Client: The site's most distinctive residue is a phenylalanine near the C-terminus of the target, large ribosomal subunit protein uL23 from Chloroflexota. My binder is a nanobody.

Target sequence: MTAISLHDVLLRPVISEKSMAETERGNYTFAVRRDANKFEIKAAVEGAFKVTVLDVRVQSVKPKQKRRGRRTPGIVPGWRKAVVSIAPGQKIELFEAV

Starting nanobody: QVQLVESGGGLVQAGGSLRLSCAASGFTDNLDWMAWFRRAPGKEREFVAAIFLSSGKIFYTDSVKGRFTISRDHAKNTVSLQMNSLRPEDTAVYYCATRDEITGKGYWGQGTRVTVSA

The two are predicted to dock like this:
Amino acid sequence: MTAISLHDVLLRPVISEKSMAETERGNYTFAVRRDANKFEIKAAVEGAFKVTVLDVRVQSVKPKQKRRGRRTPGIVPGWRKAVVSIAPGQKIELFEAV
Amino acid sequence: QVQLVESGGGLVQAGGSLRLSCAASGFTDNLDWMAWFRRAPGKEREFVAAIFLSSGKIFYTDSVKGRFTISRDHAKNTVSLQMNSLRPEDTAVYYCATRDEITGKGYWGQGTRVTVSA
């Protein structure tokens, strides 16, 4: 049984053309738990990767909603994306074994 | 659902070259990129190179730029890593990886060993 920790805040790295290009600017994108705040995200990234986080921007990815909700299951839940800027000269491995 | 099989690893002298291949099979309709990672003895796995399958856009980690080339082979869902000017620090097990864009699920191959002797 794993105790809840700051590492449970980061679900996975988001690896896309856009997010990979952003790594050249020191910006790294993660899927995070819906209830995570910026302090928790900063702490989790700094702890997991031994980097200094300068900024955290969060964005909710929209849920999908069925137009005919009464006859089919209603909503595909949204999720939360965090873009984390780190100190110059530091890097994050884009993939870690989880 | 997705299986990745690496090949081409081996023993090579420093300064030499090796070509790795990775073939994807199974349900490959929604793969967005294919990538190489490596794990050196006693170290954590690190990113090496990736190619995005729709656009052909390519990324490398700094330590391999100019020496390694990722490309798509003529075969569908197959990528190669041409490794030139090999150094002892390139010694690692090289893993192919991909991701299903729809589910977000990642897949890994078994790895192929590359040993670069001084």

How do they meet?

Consultant: The complexes are computer models, so every binding outcome is a prediction rather than a measurement. Numbering runs sequentially along each chain, not by an antibody scheme, and residues are the nanobody's unless I assign them to the target.

That phenylalanine, target Phe95, rests against framework Phe37. Trp33 in CDR1 lies on target Ile15, whose backbone hydrogen-bonds to Arg99 in CDR3. CDR2 covers target Ser16, Glu17, Met20 and Ala21, and framework Asp62 forms a salt bridge with target Lys91. This design is our template until a better one replaces it.

Client: Ser55 in CDR2 hydrogen-bonds to target Glu17. What happens with threonine in place of Ser55?

Consultant: It is predicted to weaken binding. The design has no reliable pose, so its contacts are unknown. Threonine keeps a hydroxyl, and I can only guess that its branch near the backbone fits poorly.

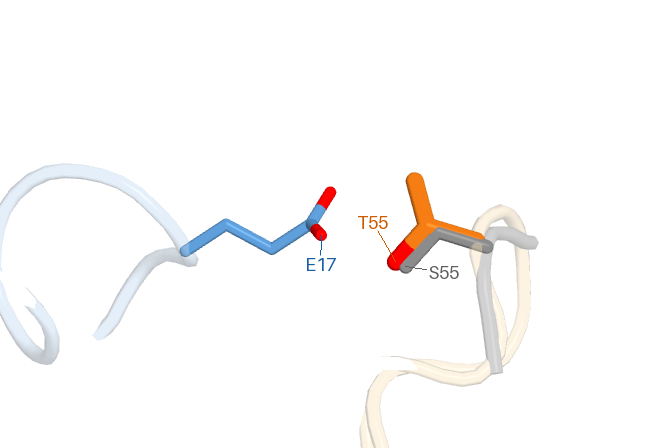
Threonine (orange) in place of Ser55 (gray), laid onto the template's pose, with target Glu17 (blue). In every panel, a dashed line is a polar contact in that particular model; only those that persist from model to model count as bonds in the text.

Client: And asparagine in place of Ser55, as another partner for target Glu17?

Consultant: That is also expected to reduce affinity. Again the pose is too uncertain to interpret. Asparagine can donate hydrogen bonds, but that ability alone seems insufficient here.

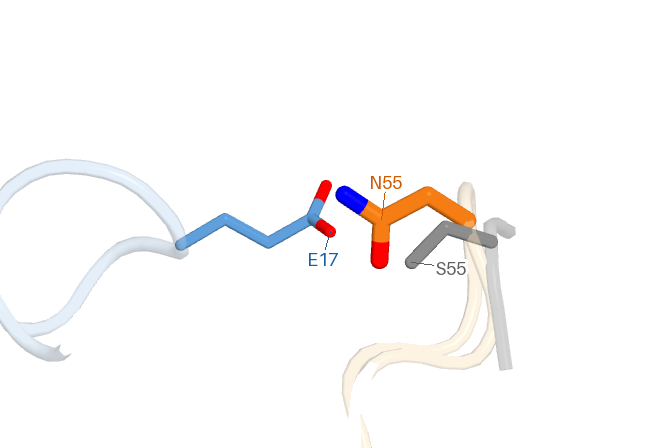
Asparagine in place of Ser55, laid onto the template's pose beside target Glu17.

Client: Gly104 in CDR3 has no consistent contact with the target. What about leucine in place of Gly104?

Consultant: The modelled interface improves, and this design becomes the template. Leu104 lies against target Arg12. Arginine has a hydrocarbon stem beneath its charged tip, which probably offers leucine a surface that glycine cannot reach.

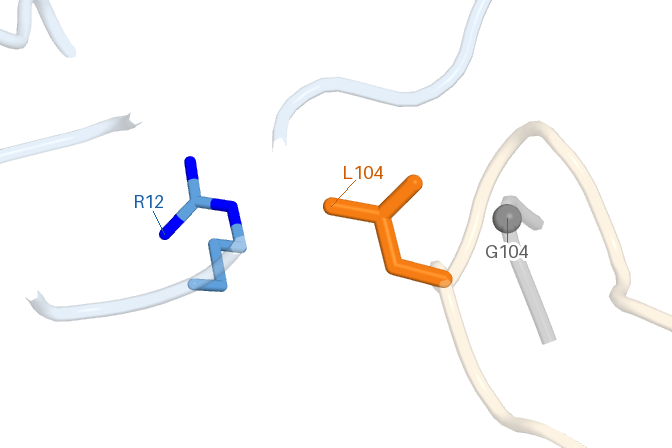
Leucine in place of Gly104, with target Arg12.

Client: In CDR3, Ile102 touches target Arg68 and Leu104 touches target Arg12. Suppose we have glutamine in place of Ile102 and tryptophan in place of Leu104?

Consultant: Predicted binding weakens. Trp104 reaches target Arg12, Val14 and Trp79, but Gln102 only grazes target Lys66, Arg67 and Val76. Lys57 also leaves target Glu17, and Asp62 loses its salt bridge. These losses may outweigh the larger ring's reach, though neither mutation can be blamed separately.

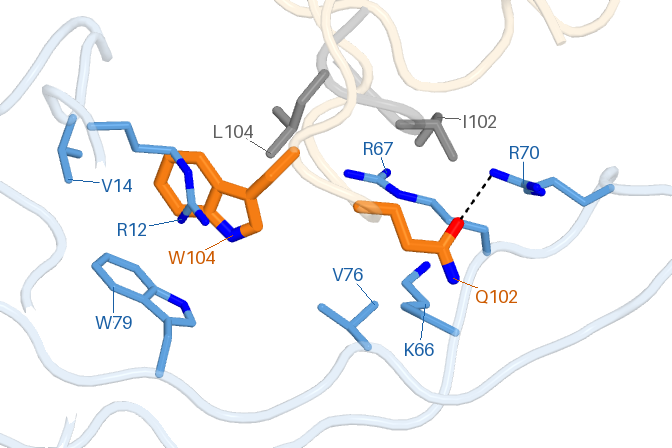
Glutamine in place of Ile102 and tryptophan in place of Leu104, with target Arg12, Val14, Lys66, Arg67, Val76 and Trp79.

Client: Asn30 in CDR1 brushes target Arg68, while Phe59 in CDR2 sits on target Met20. How do tryptophan in place of Asn30 and tyrosine in place of Phe59 fare?

Consultant: Together they are expected to enhance affinity, and both enter the template. Trp30 spreads across target Lys66, Arg67, Arg68 and Pro73, while Tyr59 stays on target Met20. Asp29 gains a backbone hydrogen bond to target Arg68 and a salt bridge with target Arg71, although Lys57 loses contact with target Glu17. A broad aromatic ring plausibly suits this loop's long, basic side chains, but the credit belongs to the pair.

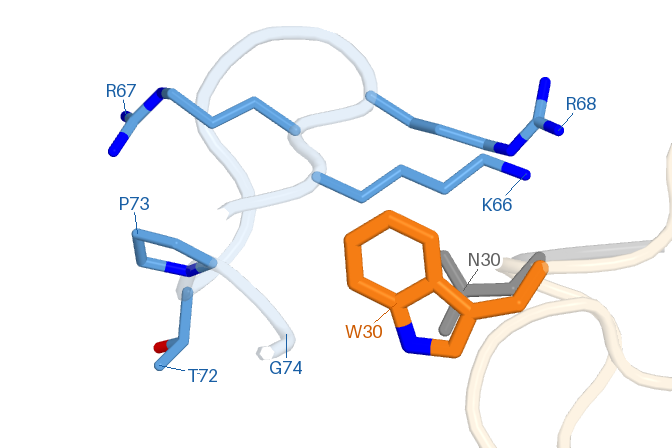
Tryptophan in place of Asn30, with the earlier binder laid onto the new pose near target Lys66, Arg67, Arg68 and Pro73.

Client: Back at the hydrogen bond to target Glu17, what does arginine in place of Ser55 do?

Consultant: Expected affinity is about the same, so the template keeps serine. Arg55 lies along target Glu17 and makes a backbone hydrogen bond with it. Phe52 gains target Phe95, while Asp29 loses target Arg71 and Trp30 loses target Lys66. Arginine's flexible, unbranched stem may fit where threonine and asparagine do not.

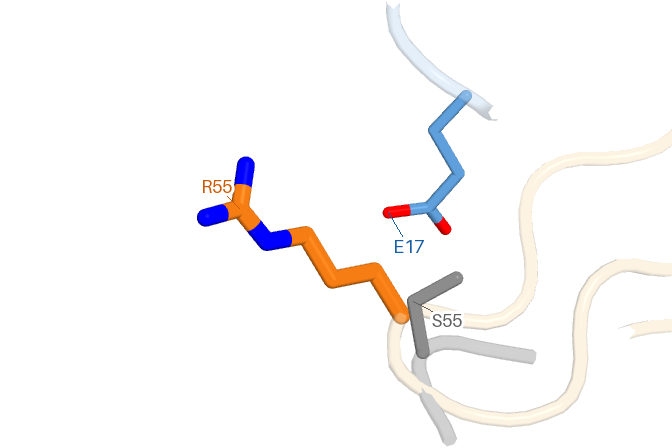
Arginine in place of Ser55, with target Glu17.

Client: Ile58 in CDR2 makes no lasting target contact. What comes of threonine in place of Ile58?

Consultant: This mutation is predicted to strengthen binding, and it joins the template. Thr58 does not engage the target either. Asp29 loses its links to target Arg68 and Arg71, and framework Lys65 approaches the similarly charged target Lys91. These contacts do not explain the gain.

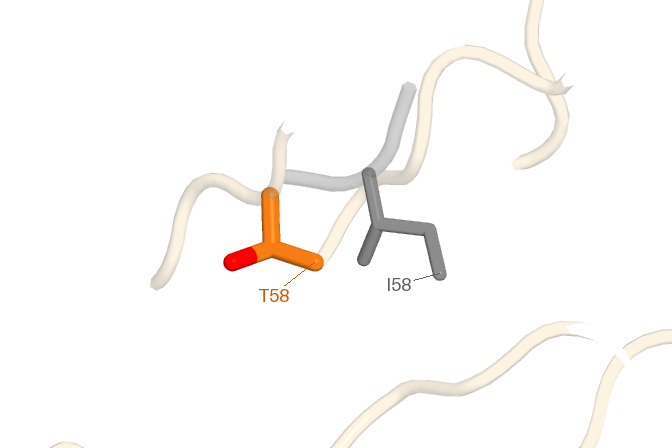
Threonine in place of Ile58, with no target residue near enough to draw.

Client: Glu101 in CDR3 only skims target Ile15. What about methionine in place of Glu101?

Consultant: The modelled interface deteriorates. Met101 finds no regular partner. Phe37 gains target Val98, but the Asp62 salt bridge disappears and Arg99 comes near the positive target Arg12. Glutamate's negative charge may help position CDR3 on this basic surface.

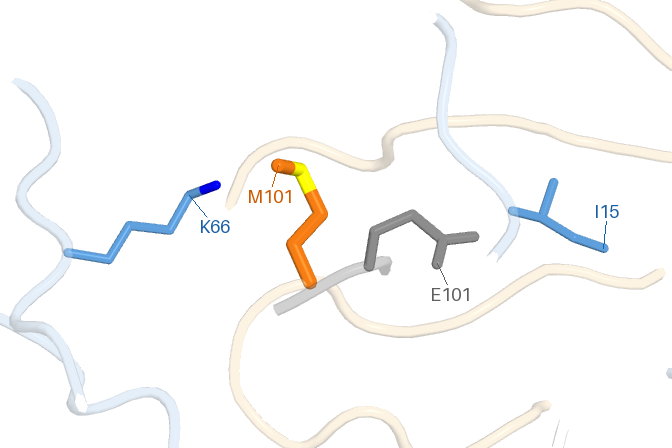
Methionine in place of Glu101, with target Ile15 and Lys66.

Client: Take isoleucine in place of Ala35, in CDR1, with leucine in place of Glu101. The old residues lightly touch target Phe95 and Ile15, respectively.

Consultant: Binding is predicted to weaken greatly. Ile35 presses on target Phe95, Leu101 grazes target Val76, and the nanobody shifts. Trp33 loses target Phe95, gaining target Val98 and a hydrogen bond to the backbone of target Ile15, and Asp62 loses its salt bridge. Crowding and the missing charge could both contribute.

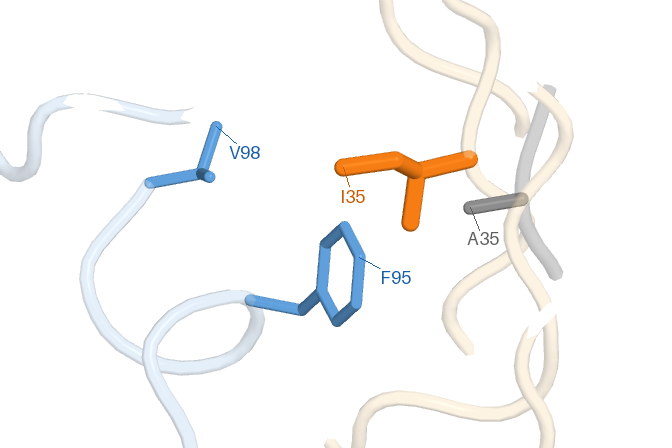
Isoleucine in place of Ala35, with target Phe95 and Val98.

Client: Tyr59 rests on target Met20 and Leu104 on target Arg12. How about phenylalanine in place of Tyr59 and phenylalanine in place of Leu104?

Consultant: Predicted binding holds level, and the template stays. Both positions keep their partners, while Trp33 adds target Val98 and Ile102 adds target Lys66. Unless opposing effects cancel, the tyrosine hydroxyl seems dispensable and position 104 seems to accept another hydrophobic shape.

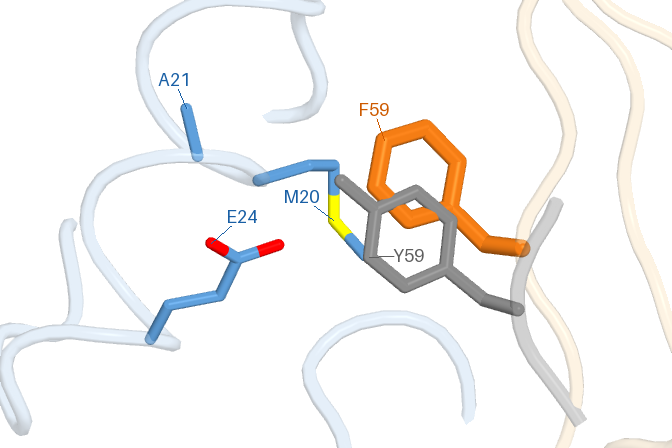
Phenylalanine in place of Tyr59, with target Met20, Ala21 and Glu24.

Client: In this template, Lys57 in CDR2 forms a salt bridge with target Glu24, and Arg99 hydrogen-bonds to the backbone of target Pro13. What follows from histidine in place of Lys57 and threonine in place of Arg99?

Consultant: The pair is expected to reduce affinity. His57 hydrogen-bonds to target Glu17, but Thr99 has no stable contact, the pose changes, and Asp62 parts from target Lys91. The shorter side chains probably cannot span the original gaps, though their separate effects are unknown.

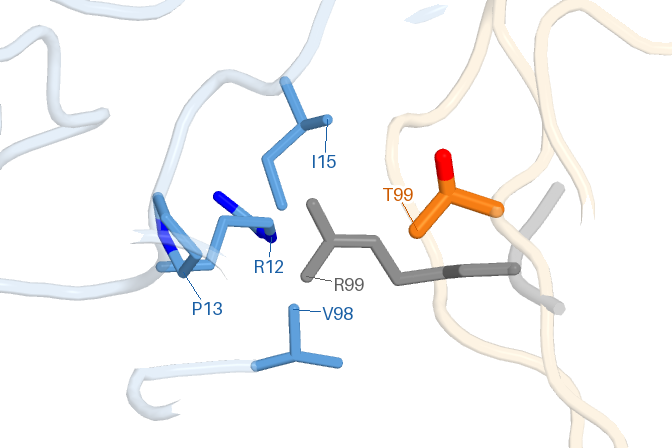
Threonine in place of Arg99, with target Arg12, Pro13, Ile15 and Val98.

Client: What if the only mutation is histidine in place of Arg99, at that bond to target Pro13?

Consultant: Here the modelled interface deteriorates too. His99 has no hold on the target, and the nanobody moves, bringing Leu104 onto target Trp79, and Phe37 and Trp108 onto target Val98. This suggests that arginine's reach to the target backbone matters more than the added packing.

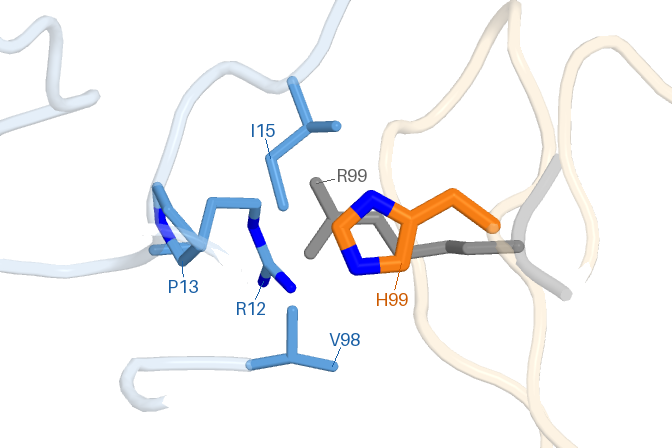
Histidine in place of Arg99, with target Arg12, Pro13, Ile15 and Val98.

Client: Phe52 in CDR2 lies against target Ser16, Glu17 and Met20. How does tyrosine in place of Phe52 compare?

Consultant: It is expected to reduce affinity sharply. Tyr52 keeps target Ser16 and Glu17 but loses target Met20. Gains elsewhere, including a salt bridge from Asp29 to target Arg67, do not compensate. The hydroxyl may lack room or a polar partner, displacing the ring.

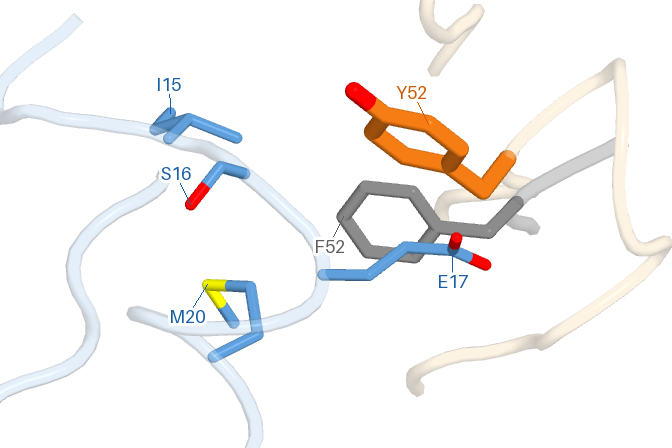
Tyrosine in place of Phe52, with target Ile15, Ser16, Glu17 and Met20.

Client: Phe27 in CDR1 contacts target Arg70, and Leu104 contacts target Arg12. What about tryptophan in place of Phe27 with valine in place of Leu104?

Consultant: The modelled interface is about as good as before, and neither mutation is carried forward. Trp27 lies on target Gly69 and Arg71, Val104 retains target Arg12, and Phe37 adds target Val98. Both positions appear to tolerate some variation in hydrophobic size.

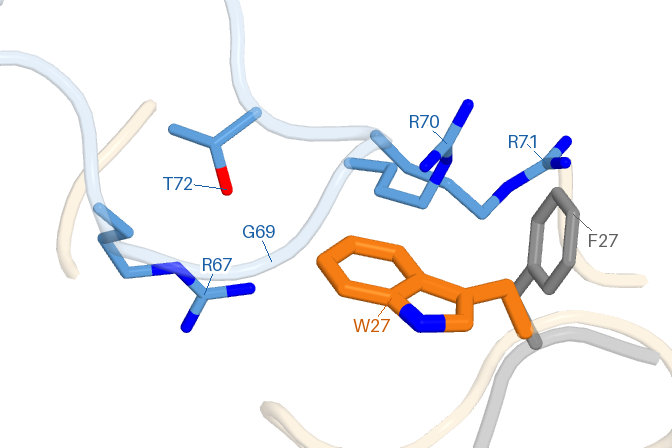
Tryptophan in place of Phe27, with target Gly69, Arg70 and Arg71.

Client: Asp100 in CDR3 has no persistent target partner. What happens with alanine in place of Asp100?

Consultant: Weaker binding is predicted. Ala100 has no partner either, yet the pose shifts, with Trp33 and Phe37 meeting target Val98 and Arg99 nearing the like charge of target Arg12. Aspartate may shape the loop or offset positive charge nearby.

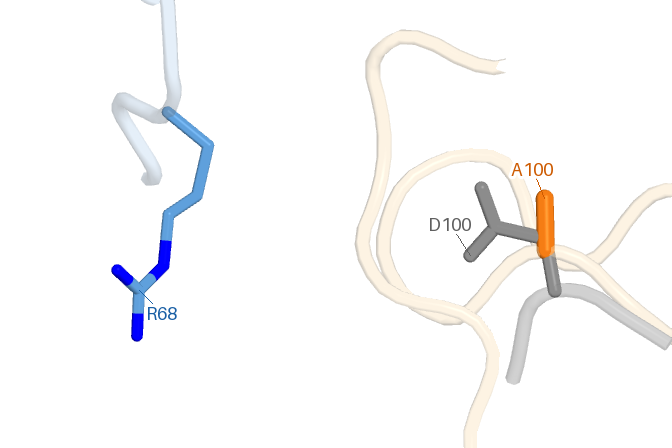
Alanine in place of Asp100, with target Arg68.

Client: Phe52 covers target Ser16, Glu17 and Met20, and Arg99 bonds to the backbone of target Pro13. What about leucine in place of Phe52 and leucine in place of Arg99?

Consultant: Expected affinity falls steeply. Leu52 keeps target Glu17 and Met20 but loses target Ser16, while Leu99 merely brushes target Arg12, and the nanobody settles differently. Leucine supplies neither a flat ring nor a side-chain hydrogen bond, so either mutation, or both, could be responsible.

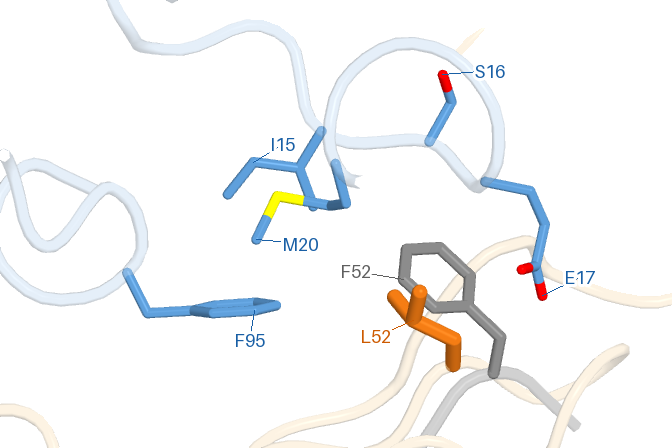
Leucine in place of Phe52, with target Ile15, Ser16, Glu17, Met20 and Phe95.

Client: Ala50 in CDR2 sits against target Phe95. And with tryptophan in place of Ala50?

Consultant: The modelled interface deteriorates severely. Trp50 reaches target Ile15, Phe95 and Val98, but Trp33 loses target Ile15 and Phe95, and Phe37 also loses target Phe95. Both meet target Val98 instead. The large ring seems to take space that lets its neighbours close around the target's phenylalanine.

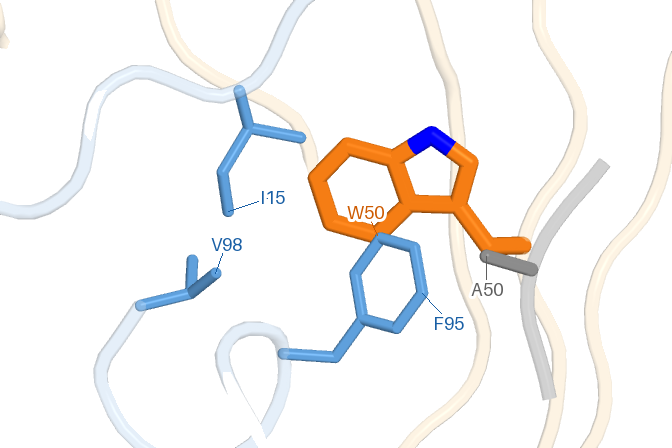
Tryptophan in place of Ala50, with target Ile15, Phe95 and Val98.

Client: Returning to Glu101 and its faint contact with target Ile15, what does valine in place of Glu101 do?

Consultant: It is predicted to weaken binding. Val101 just grazes target Val76, and the pose moves. Trp30 gains target Lys66 and Phe37 gains target Val98, but Asp62 loses its salt bridge. As with methionine, the missing negative charge is a plausible cause.

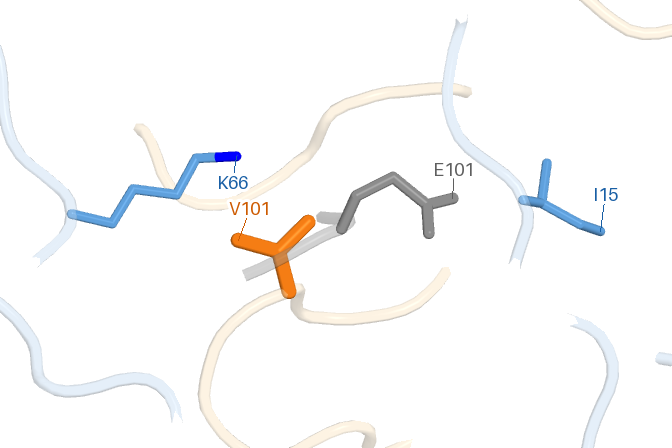
Valine in place of Glu101, with target Ile15 and Lys66.

Client: And phenylalanine in place of Glu101, at the same spot beside target Ile15?

Consultant: A large drop in affinity is expected. Phe101 lies against target Lys66, Asp29 hydrogen-bonds to the backbone of target Gly69, and Trp33 and Phe37 add target Val98. Those gains do not explain the drop, but every design with a hydrophobic residue here fares worse, which again suggests a role for glutamate's charge.

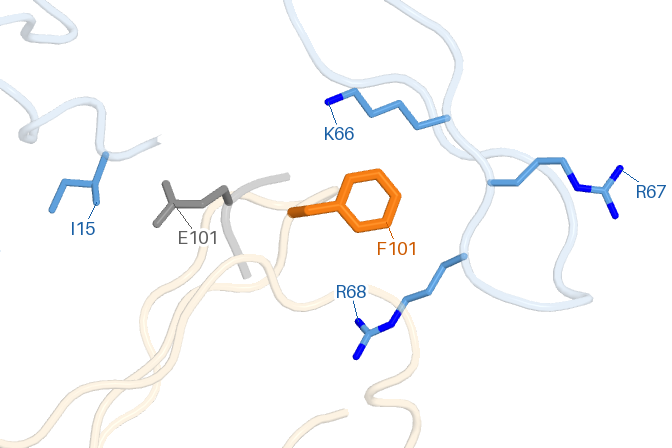
Phenylalanine in place of Glu101, with target Ile15, Lys66, Arg67 and Arg68.

Client: Which design ranks highest overall?

Consultant: The template carrying Trp30, Thr58, Tyr59 and Leu104. It is predicted to bind far more strongly than the starting nanobody, and its interface is modelled with confidence.

Its sequence: QVQLVESGGGLVQAGGSLRLSCAASGFTDWLDWMAWFRRAPGKEREFVAAIFLSSGKTYYTDSVKGRFTISRDHAKNTVSLQMNSLRPEDTAVYYCATRDEITLKGYWGQGTRVTVSA

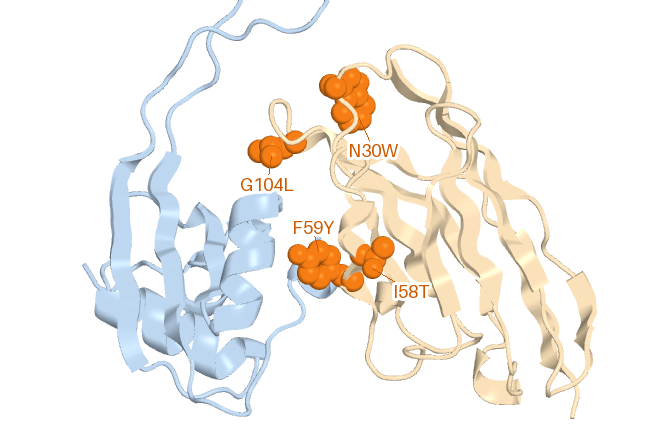
The whole final complex, with the target pale blue, the nanobody pale orange and the side chains that differ from the start as orange spheres.

Client: So what does this target want from a binder?

Consultant: The predictions favor an aromatic cradle for target Phe95, built from Trp33, Phe37 and Phe47, with a small residue at position 50 and perhaps at 35. On the target helix, they favor Phe52 and an aromatic residue at 59 against target Met20, serine or arginine at 55 beside target Glu17, and Lys57 paired with target Glu24. Arg99 supplies a long-reaching hydrogen bond to the target backbone, and Asp62 meets target Lys91.

The target's arginines appear to welcome hydrophobic partners: Leu104 on target Arg12, Trp30 and Ile102 on target Arg68, and Phe27 on target Arg70. Thr58, Asp100 and Glu101 are favored despite making little or no direct contact.

The predictions argue against bulk at 50, tyrosine at 52, threonine or asparagine at 55, shorter side chains at 99, and removing the negative charge at 100 or 101.